The target is a DUF4919 domain-containing protein from Pirellulaceae, or possibly one domain of it. Its largely helical site combines nonpolar surface with charged side chains. The starting design is a 63-residue minibinder that meets it with two helices.

Target sequence: MKEEFLSLIRSPCRQTYLNARTVLLQSEQFDPYSDEINDIVDVMEDKQWDRAAKMISEASCNLLLSPRAHLLMAKVCEEQGDNERRQFEGMTAAAICEGILATGEGSQASPYLISRTMDEYDVLAFLEKELQSQSLVHEDRHIYDKITCTDGTELWFDITELYARANKFSSDN

Starting binder: MSFRERIIRFFINFVLSEIRWIAKNMGNREKAKKRAPLFLSMLEQFIEIFGSVDPDDEEELDE

Structure prediction before any mutation:
């Protein structure tokens, strides 16, 4: 996994993202719908930066390819005075988004592939789009998330491989 | 647009997206009042870093 992840960060493209994604999805422990982000943000609200960093590190089995997890770590590193890691985490978040965008064109015929359902919103932010609505589309043997943006753009994500693993988990936060 | 500028715009848009979501969809107002300031502080810090870094410097200077 380390080699695939570093290859993605050094050269974000379709192949490097999908290689890292494949390794991640093969782990039986990986949960693409896990909710560690809510708990991490709660700790950050209380300015417990060292605790937040530990929680992110311990959740790496689920969060390694999450752009927002890396952005949150960049904030934690800023508060810890670790400017080299802050910069690396910001670059990592962007590299993951570039990798996702390289998997498709965002259409139903050429959808984006992601590793976690929250990645959809990070991609919207990366594309400078605003969410208007979202719908789940079942078609043939594919399950898609269709995102409609406020400018009328529709972005399609093929979540077939994630949907079978995703257990409903509600956060009251 | 440079890769560095792309990262900065991404971070800003991420923070703004989270704040919009909190304002529109977070039903627990007390939770929203604690979470929104965190994301706003992320935006303020990023603007400060932006103003202090020379983009033409070949050697990396942080802050």
């Amino acid at each position: 996994m380390k080699e695939e992840f570093l290859s993605l960060i050094r050269s974000p493209c379709r192949q490097t993202y999908l290689n890292a994604r494949t390794v991640l999805l093969q782990s039986e422990q990986f949960d693409p719908y896990s909710d560690e982000i809510n708990d991490i943000v709660d700790v950050m609200e209380d300015k417990q930066w060292d605790r937040a960093a530990k929680m992110i590190s311990e959740a790496s089995c689920n969060l390694l390819l999450s752009p927002r997890a890396h952005l949150l770590m960049a904030k934690v590193c800023e508060e810890q005075g670790d400017n080299e890691r802050r910069q690396f985490e910001g670059m990592t978040a962007a590299a993951i988004c570039e990798g996702i965008l390289a998997t498709g064109e965002g259409s139903q015929a050429s959808p984006y592939l992601i590793s976690r359902t929250m990645d959809e919103y990070d991609v919207l932010a990366f594309l400078e789009k605003e969410l208007q609505s979202q719908s789940l589309v079942h078609e043939d043997r594919h399950i898609y998330d269709k995102i409609t943006c406020t400018d009328g753009t529709e972005l399609w994500f093929d979540i077939t491989e994630l949907y079978a693993r995703a257990n409903k988990f509600s956060s009251d936060n | 647009m440079s890769f560095r500028e792309r990262i900065i715009r991404f971070f800003i848009n991420f923070v703004l997206s989270e704040i919009r979501w909190i304002a529109k969809n977070m039903g627990n107002r007390e939770k929203a009042k604690k979470r929104a300031p965190l994301f706003l502080s992320m935006l303020e810090q990023f603007i400060e870093i932006f103003g202090s870094v020379d983009p033409d410097d070949e050697e990396e200077l942080d802050e």

All structures and changes in binding are computed, not measured. Each trial mutates the working design, the best binder so far.

## Trial 1

Do Phe14→Ile and Gln45→Leu undermine what the working design does well?

Result: Yes, predicted binding falls sharply. Phe14, on the first helix, rests against target Arg68 and Leu71. Gln45, on the second, hydrogen-bonds to target Lys75 and Glu79. With the ring and amide gone, no reliable complex emerges, and either loss could be responsible.

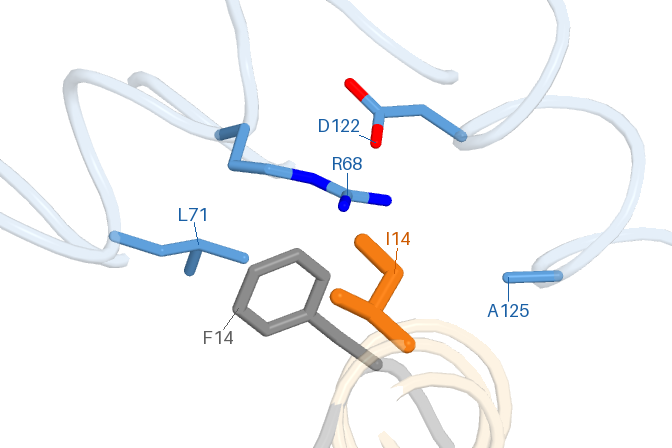
Phe14→Ile near target Arg68 and Leu71, with the old side chain gray, the new one orange and target residues blue. Only one of the repeated predictions is pictured each time, with dashes for its possible hydrogen bonds; the description keeps to bonds found in a majority of the models.

## Trial 2

Statement: Arg6→Ala, Arg9→Met and Phe11→Asn would impair recognition. True?

Result: True, predicted recognition suffers badly. These first-helix mutations remove the side chains that lie against target Phe126, pair with Glu128 and cover Leu71, respectively. The binder's placement becomes uncertain.

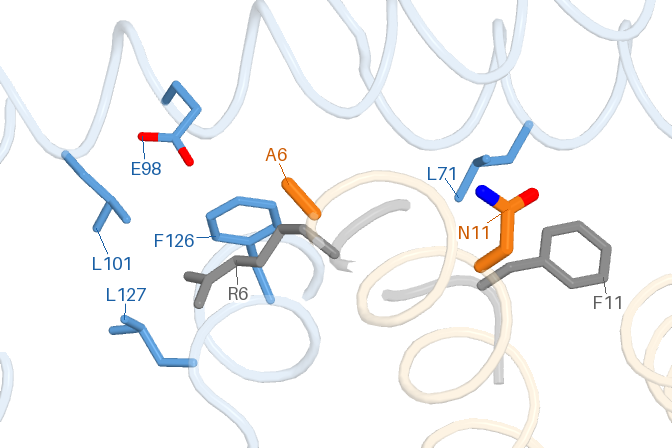
Arg6→Ala and Phe11→Asn near target Phe126 and Leu71.

## Trial 3

Is binding worse or better with Phe3→Ile, Glu60→Asn and Glu63→Met?

Result: Neither; it is predicted to stay about level. Ile3 gives up the ring's contact with target Met91 and Ala94, while binder Lys34 gains a salt bridge to target Asp46. Tail positions 60 and 63 make no lasting contact either way. The working design stands.

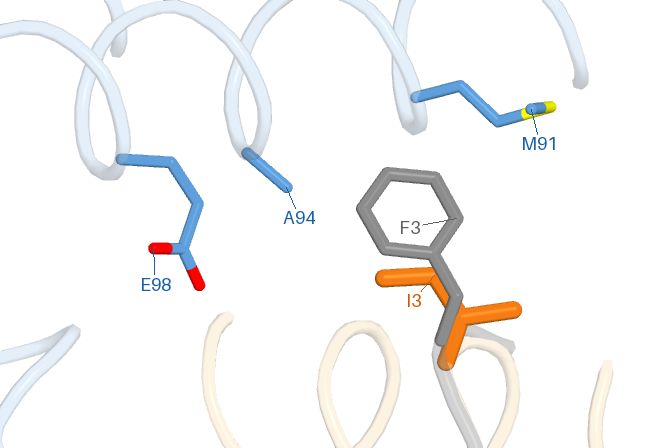
Phe3→Ile near target Met91 and Ala94.

## Trial 4

Do Phe10→Met, Phe14→Tyr and Glu63→Asp undermine the working design?

Result: Yes, modelled binding is far worse, with no dependable docking. Phe10 nestles among target Leu71, Ala93, Ala94, Cys97, Asp122, Ala125 and Phe126. Flexible methionine may fill this mostly nonpolar pocket poorly, though the added hydroxyl at position 14 could also interfere.

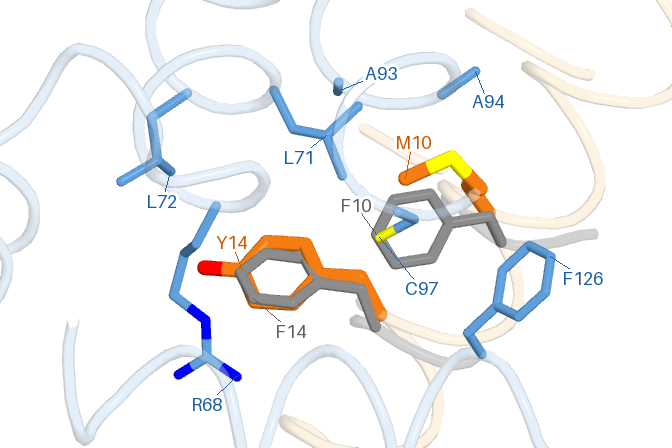
Phe10→Met and Phe14→Tyr near target Arg68, Leu71, Cys97 and Phe126.

## Trial 5

Statement: Ile7→Tyr and Ile49→Phe would impair recognition. True?

Result: Not true; predicted recognition improves, and this becomes the working design. Tyr7 keeps contact with target Gly90 but loses Met91, and position 49 leaves target Glu78.

Elsewhere, binder Met42 reaches target Leu71 and Leu72, Ser41 gains a backbone hydrogen bond with target Lys75, and Gln45 loses its bond to target Glu79. The benefit may come from a resettled second helix, but neither mutation can be credited alone.

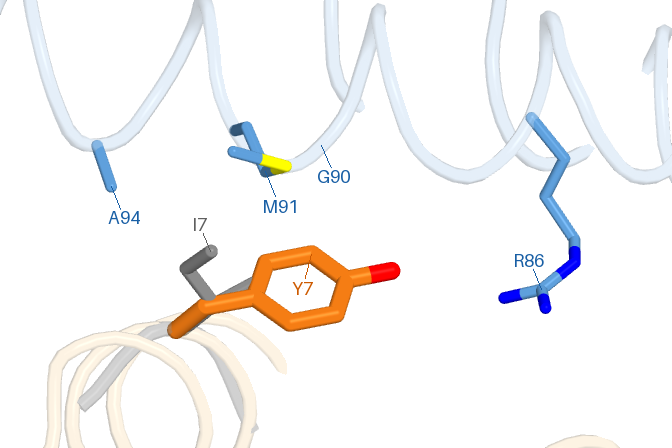
Ile7→Tyr near target Gly90 and Met91.

## Trial 6

Is binding worse or better with Glu18→His, Gln45→Leu and Ser52→Glu?

Result: Much worse, by prediction, and no clear binding mode remains. Histidine removes the negative charge paired with target Arg68, while leucine cannot make the hydrogen bond Gln45 now forms with target Arg86. Ser52 has no stable contact to lose.

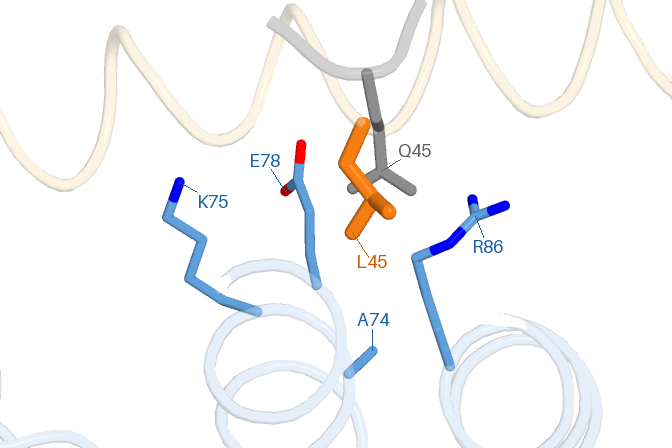
Gln45→Leu near target Lys75, Glu78 and Arg86.

## Trial 7

Do Asn13→Gln and Phe14→Ile undermine the working design?

Result: Yes, predicted binding drops steeply and the fit becomes unreliable. Glutamine lengthens the amide side chain lying against target Ala125 and Glu128. Isoleucine is the more drastic change, replacing a flat ring with a shorter, branched group beside target Arg68 and Leu71.

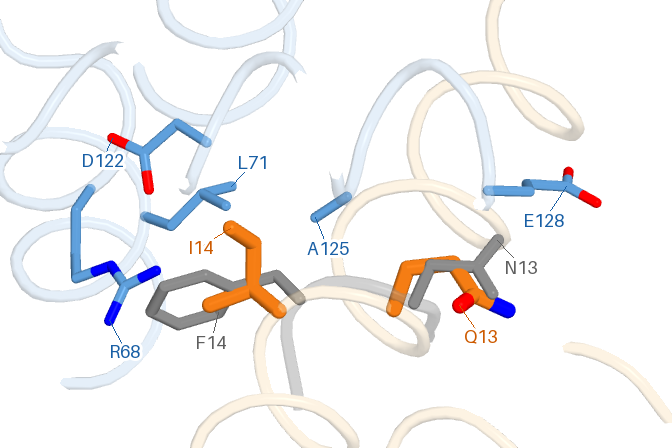
Asn13→Gln and Phe14→Ile near target Arg68, Leu71, Ala125 and Glu128.

## Trial 8

Statement: Arg6→Lys and Phe46→Ala would impair recognition. True?

Result: True, predicted recognition weakens. Lys6 forms a salt bridge with target Glu98 but abandons Phe126, whose ring may favor arginine's flat end. Phe46 makes no regular target contact, yet it may brace the binder: Met42 now loses target Leu71, and Ser41 loses its backbone bond with target Lys75.

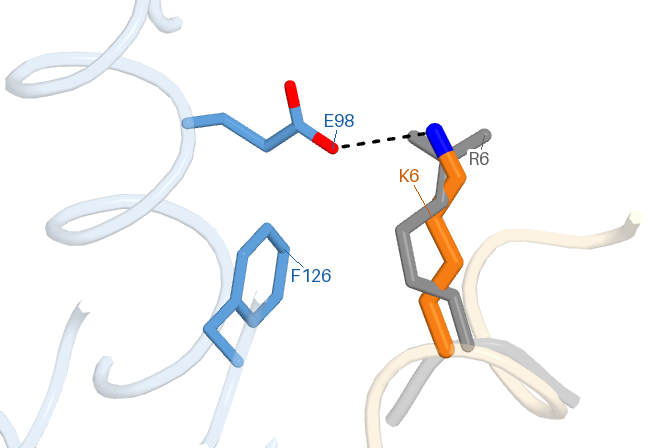
Arg6→Lys near target Glu98 and Phe126.

## Trial 9

Is binding worse or better with Arg9→Ala and Glu18→Thr?

Result: Far worse in the model, which cannot place the binder with confidence. Both replacements are short and uncharged, so the first helix gives up its salt bridges to target Glu128 and Arg68. Their separate costs are unknown.

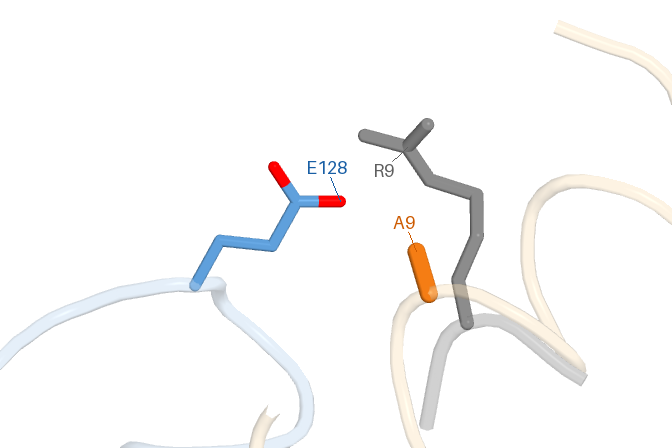
Arg9→Ala near target Glu128.

## Trial 10

Do Phe11→Leu, Ser17→Gly and Gln45→Leu undermine the working design?

Result: No, they are predicted to build on it, and all three are carried forward. Leu11 loses touch with target Leu71, and position 17 stays out of contact. Leu45 trades a hydrogen bond for packing against target Ala74, Lys75, Glu78 and Arg86, while binder Glu48 gains a salt bridge to that arginine.

Charged side chains have hydrocarbon stems, which may suit leucine here. Its companion mutations may therefore explain the losses in trials 1 and 6.

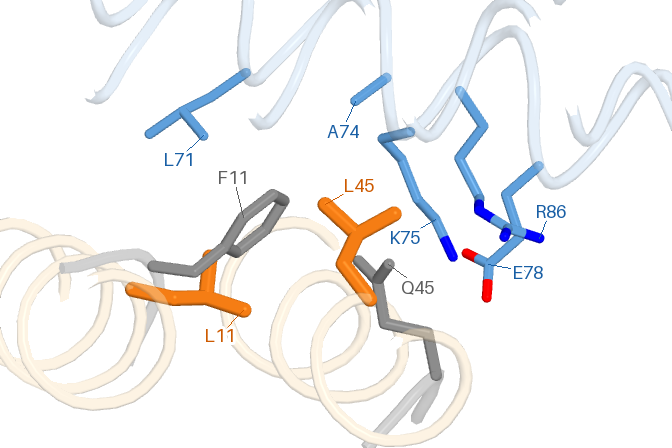
Gln45→Leu and Phe11→Leu near target Leu71, Ala74, Lys75, Glu78 and Arg86.

## Trial 11

Statement: Phe10→Leu, Phe14→Leu and Glu18→Leu would impair recognition. True?

Result: True, predicted recognition deteriorates greatly, leaving no convincing complex. The two rings flanking target Leu71 disappear, along with the charge facing target Arg68. Leucine is nonpolar too, but may lack the reach and flat shape these rings provide.

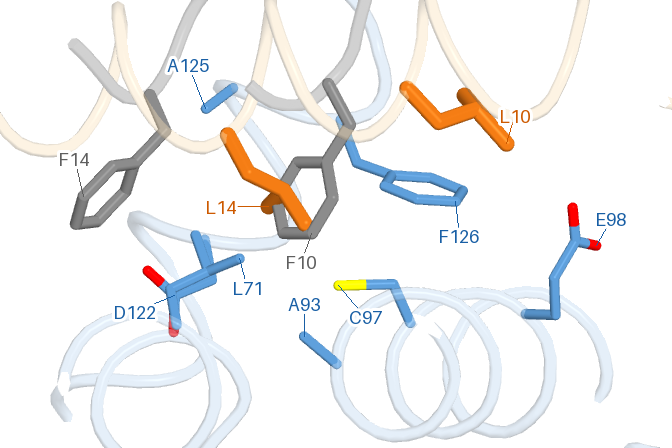
Phe10→Leu and Phe14→Leu near target Leu71, Cys97, Ala125 and Phe126.

## Trial 12

Is binding worse or better with Arg6→Gly, Phe14→Trp and Ser41→Thr?

Result: Much worse, as computed, with the docking unresolved. Glycine removes the side chain against target Phe126 and may loosen the helix. Tryptophan may crowd target Arg68 and Leu71. Threonine adds a branch where Ser41 hydrogen-bonds to target Lys75.

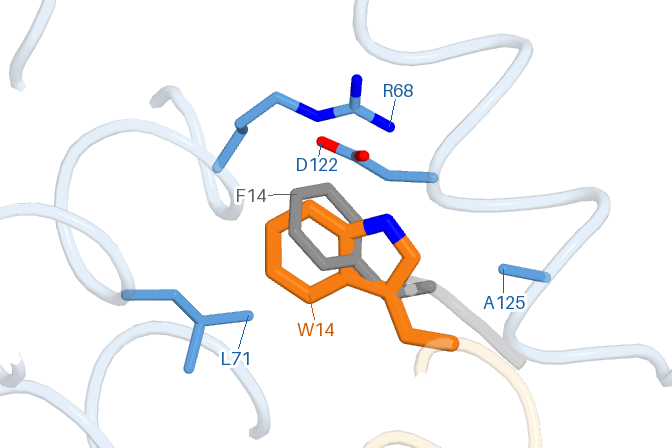
Phe14→Trp near target Arg68 and Leu71.

## Trial 13

Do Asn13→Gln and Ser52→Glu undermine the working design?

Result: No, the variant keeps pace in predicted binding, without replacing it. Gln13 preserves the contacts with target Ala125 and Glu128, and position 52 loses only a glancing touch on target Gln87. This tolerance points to Phe14→Ile as the likelier problem in trial 7.

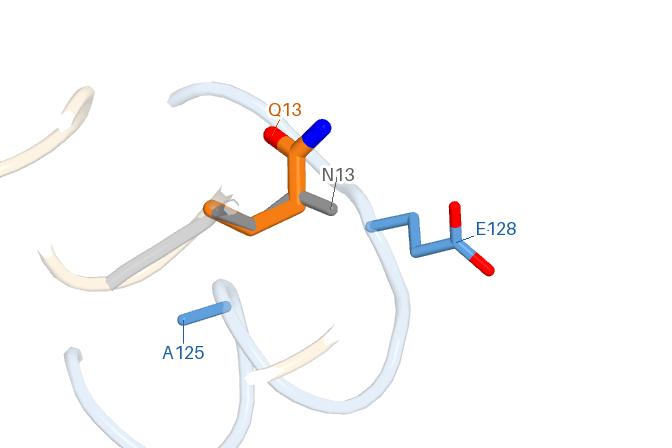
Asn13→Gln near target Ala125 and Glu128.

## Trial 14

Statement: Phe10→Tyr and Ser41→Phe would impair recognition. True?

Result: True, predicted recognition falls far, and no trustworthy arrangement appears. Tyrosine brings a hydroxyl to the pocket around target Ala93 and Cys97, where it may lack room or a partner. Phe41 also replaces a hydrogen bond to target Lys75 with considerable bulk.

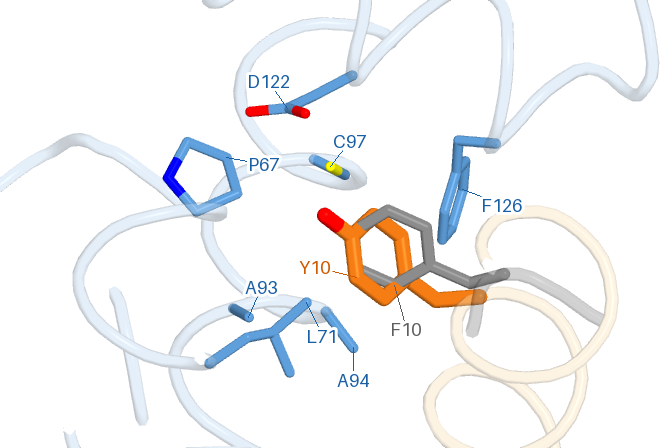
Phe10→Tyr near target Leu71, Ala93, Cys97 and Phe126.

## Trial 15

Is binding worse or better with Leu38→Phe and Ser52→Glu?

Result: Neither; predicted binding is similar, so the working design stays. The larger Phe38 adds target Val41 and Leu72 to its contacts with Met44, Glu45 and Trp49, while Glu52 is out of contact. However, binder Lys31 loses its salt bridges to target Asp42 and Glu45, and Ser41 its hydrogen bond, perhaps offsetting the extra packing.

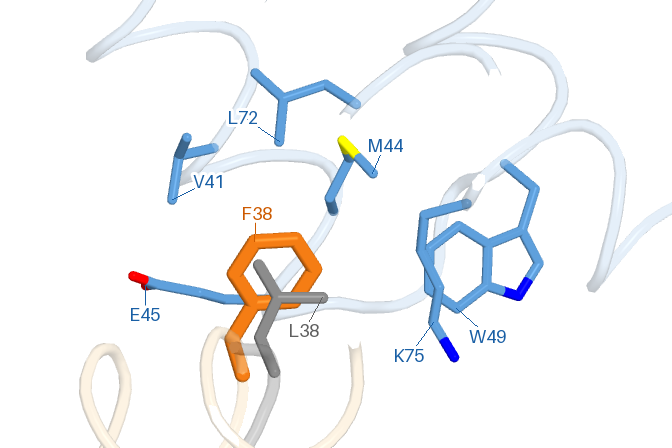
Leu38→Phe near target Val41, Met44, Trp49 and Leu72.

## Trial 16

Do Phe3→Arg and Glu48→Ser undermine the working design?

Result: No, predicted binding holds level, and neither is adopted. Position 3 again lets go of target Met91 and Ala94. Ser48 gives up the salt bridge to target Arg86, but replaces a like-charge encounter with target Glu78 with a hydrogen bond, plausibly an even trade.

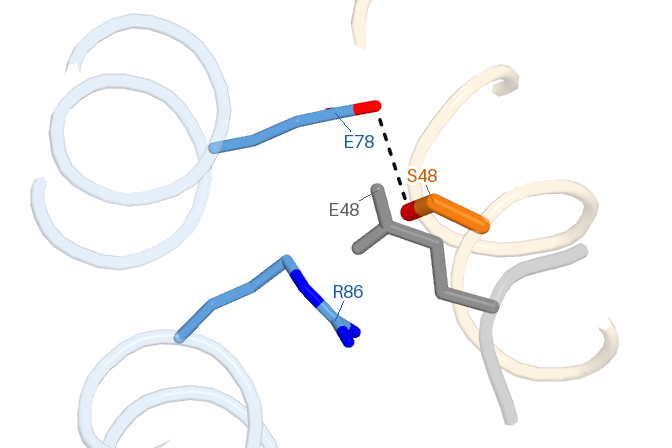
Glu48→Ser near target Glu78 and Arg86.

## Trial 17

Statement: Met42→Arg and Glu48→Lys would impair recognition. True?

Result: True, modelled recognition is far poorer and the binder's position is uncertain. Arginine puts a charge where Met42 lies against target Leu71, Leu72 and the positive Lys75. Lys48 could attract target Glu78 but repel Arg86. Either mismatch might contribute.

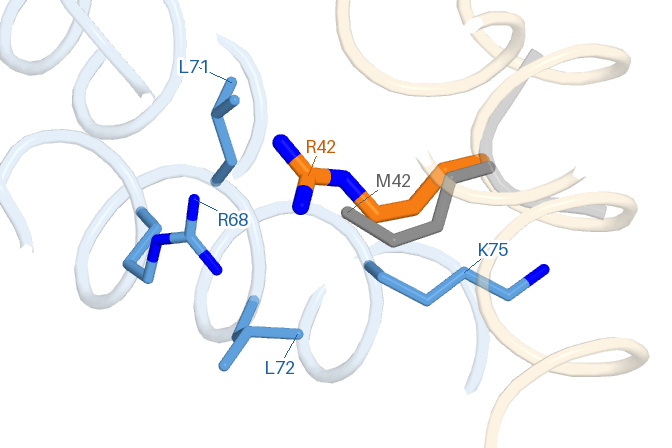
Met42→Arg, overlaid on the earlier design's pose, near target Leu71, Leu72 and Lys75.

## Trial 18

Is binding worse or better with Tyr7→Leu, Ser41→Ile and Glu48→Asp?

Result: Neither; the prediction is about the same, and the working design remains. Leu7 still covers target Gly90, and Asp48 still pairs with target Arg86. Ile41 exchanges a hydrogen bond for packing on target Val41, Met44 and Lys75. Binder Glu18 loses its salt bridge to target Arg68, suggesting that this pair is not always required.

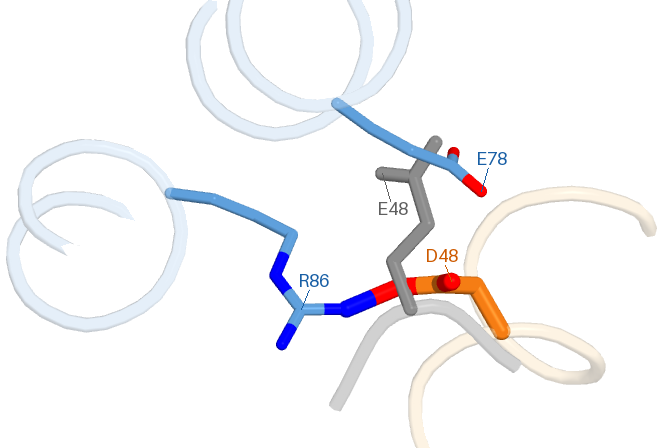
Glu48→Asp near target Glu78 and Arg86, with the old binder overlaid on the new pose.

## Trial 19

Do Phe10→Trp, Asn13→Arg and Lys34→His undermine the working design?

Result: Yes, predicted binding is far weaker, without a credible fit. Tryptophan may overfill the pocket by target Cys97 and Phe126, arginine adds bulk and charge beside target Ala125, and histidine removes the lysine paired with target Asp46. The effects cannot be separated.

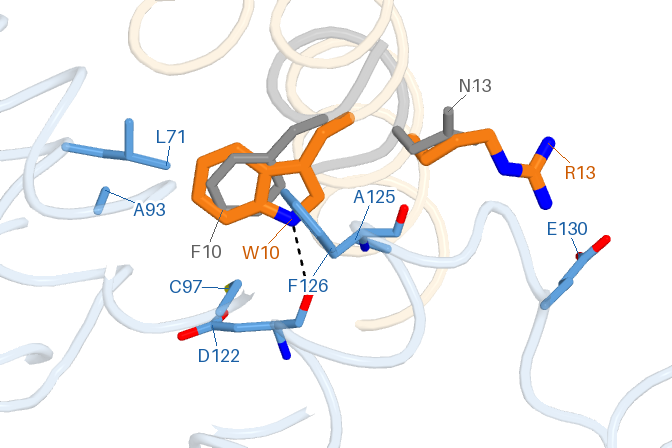
Phe10→Trp and Asn13→Arg near target Cys97, Ala125, Phe126 and Glu130.

## What this target wants

The best design overall comes from trial 10. It carries Ile7→Tyr, Phe11→Leu, Ser17→Gly, Gln45→Leu and Ile49→Phe, and is predicted to bind far better than the start, with a confidently modelled interface.

Final binder: MSFRERYIRFLINFVLGEIRWIAKNMGNREKAKKRAPLFLSMLELFIEFFGSVDPDDEEELDE

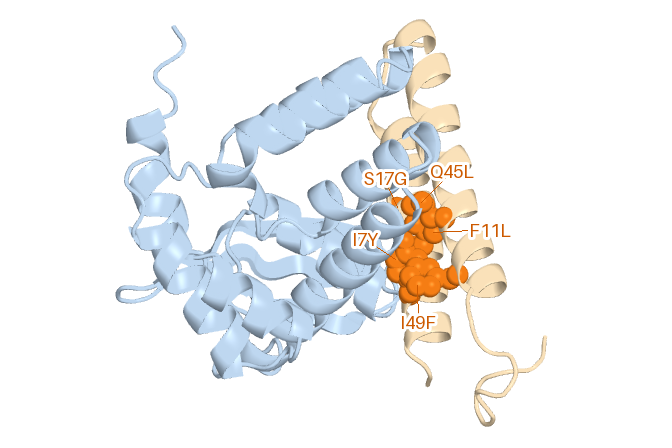
The whole final complex, with the target pale blue, the binder pale orange and side chains that differ from the start as orange spheres.

On the first helix, the predictions favor Phe10 in the pocket around target Ala93, Cys97 and Phe126, and Phe14 against target Arg68 and Leu71. Every variant replacing either fares far worse, although each also carries other mutations. They likewise favor keeping Arg6 against target Phe126, Arg9 paired with target Glu128 and, less certainly, Glu18 opposite target Arg68.

On the second helix, they favor nonpolar side chains: leucine or phenylalanine at 38 by target Met44 and Trp49, Met42 on target Leu71 and Leu72, and Leu45 between target Ala74, Lys75, Glu78 and Arg86. Binder Lys31, Lys34 and Arg35 complement the acidic patch of target Asp42, Glu45 and Asp46.

Binder positions 3, 7, 13, 41, 48, 52, 60 and 63 tolerate at least some change. The predictions argue against resizing or adding hydroxyls to the two central rings, stripping the first helix of its charges, or placing positive charges at 42 and 48 together.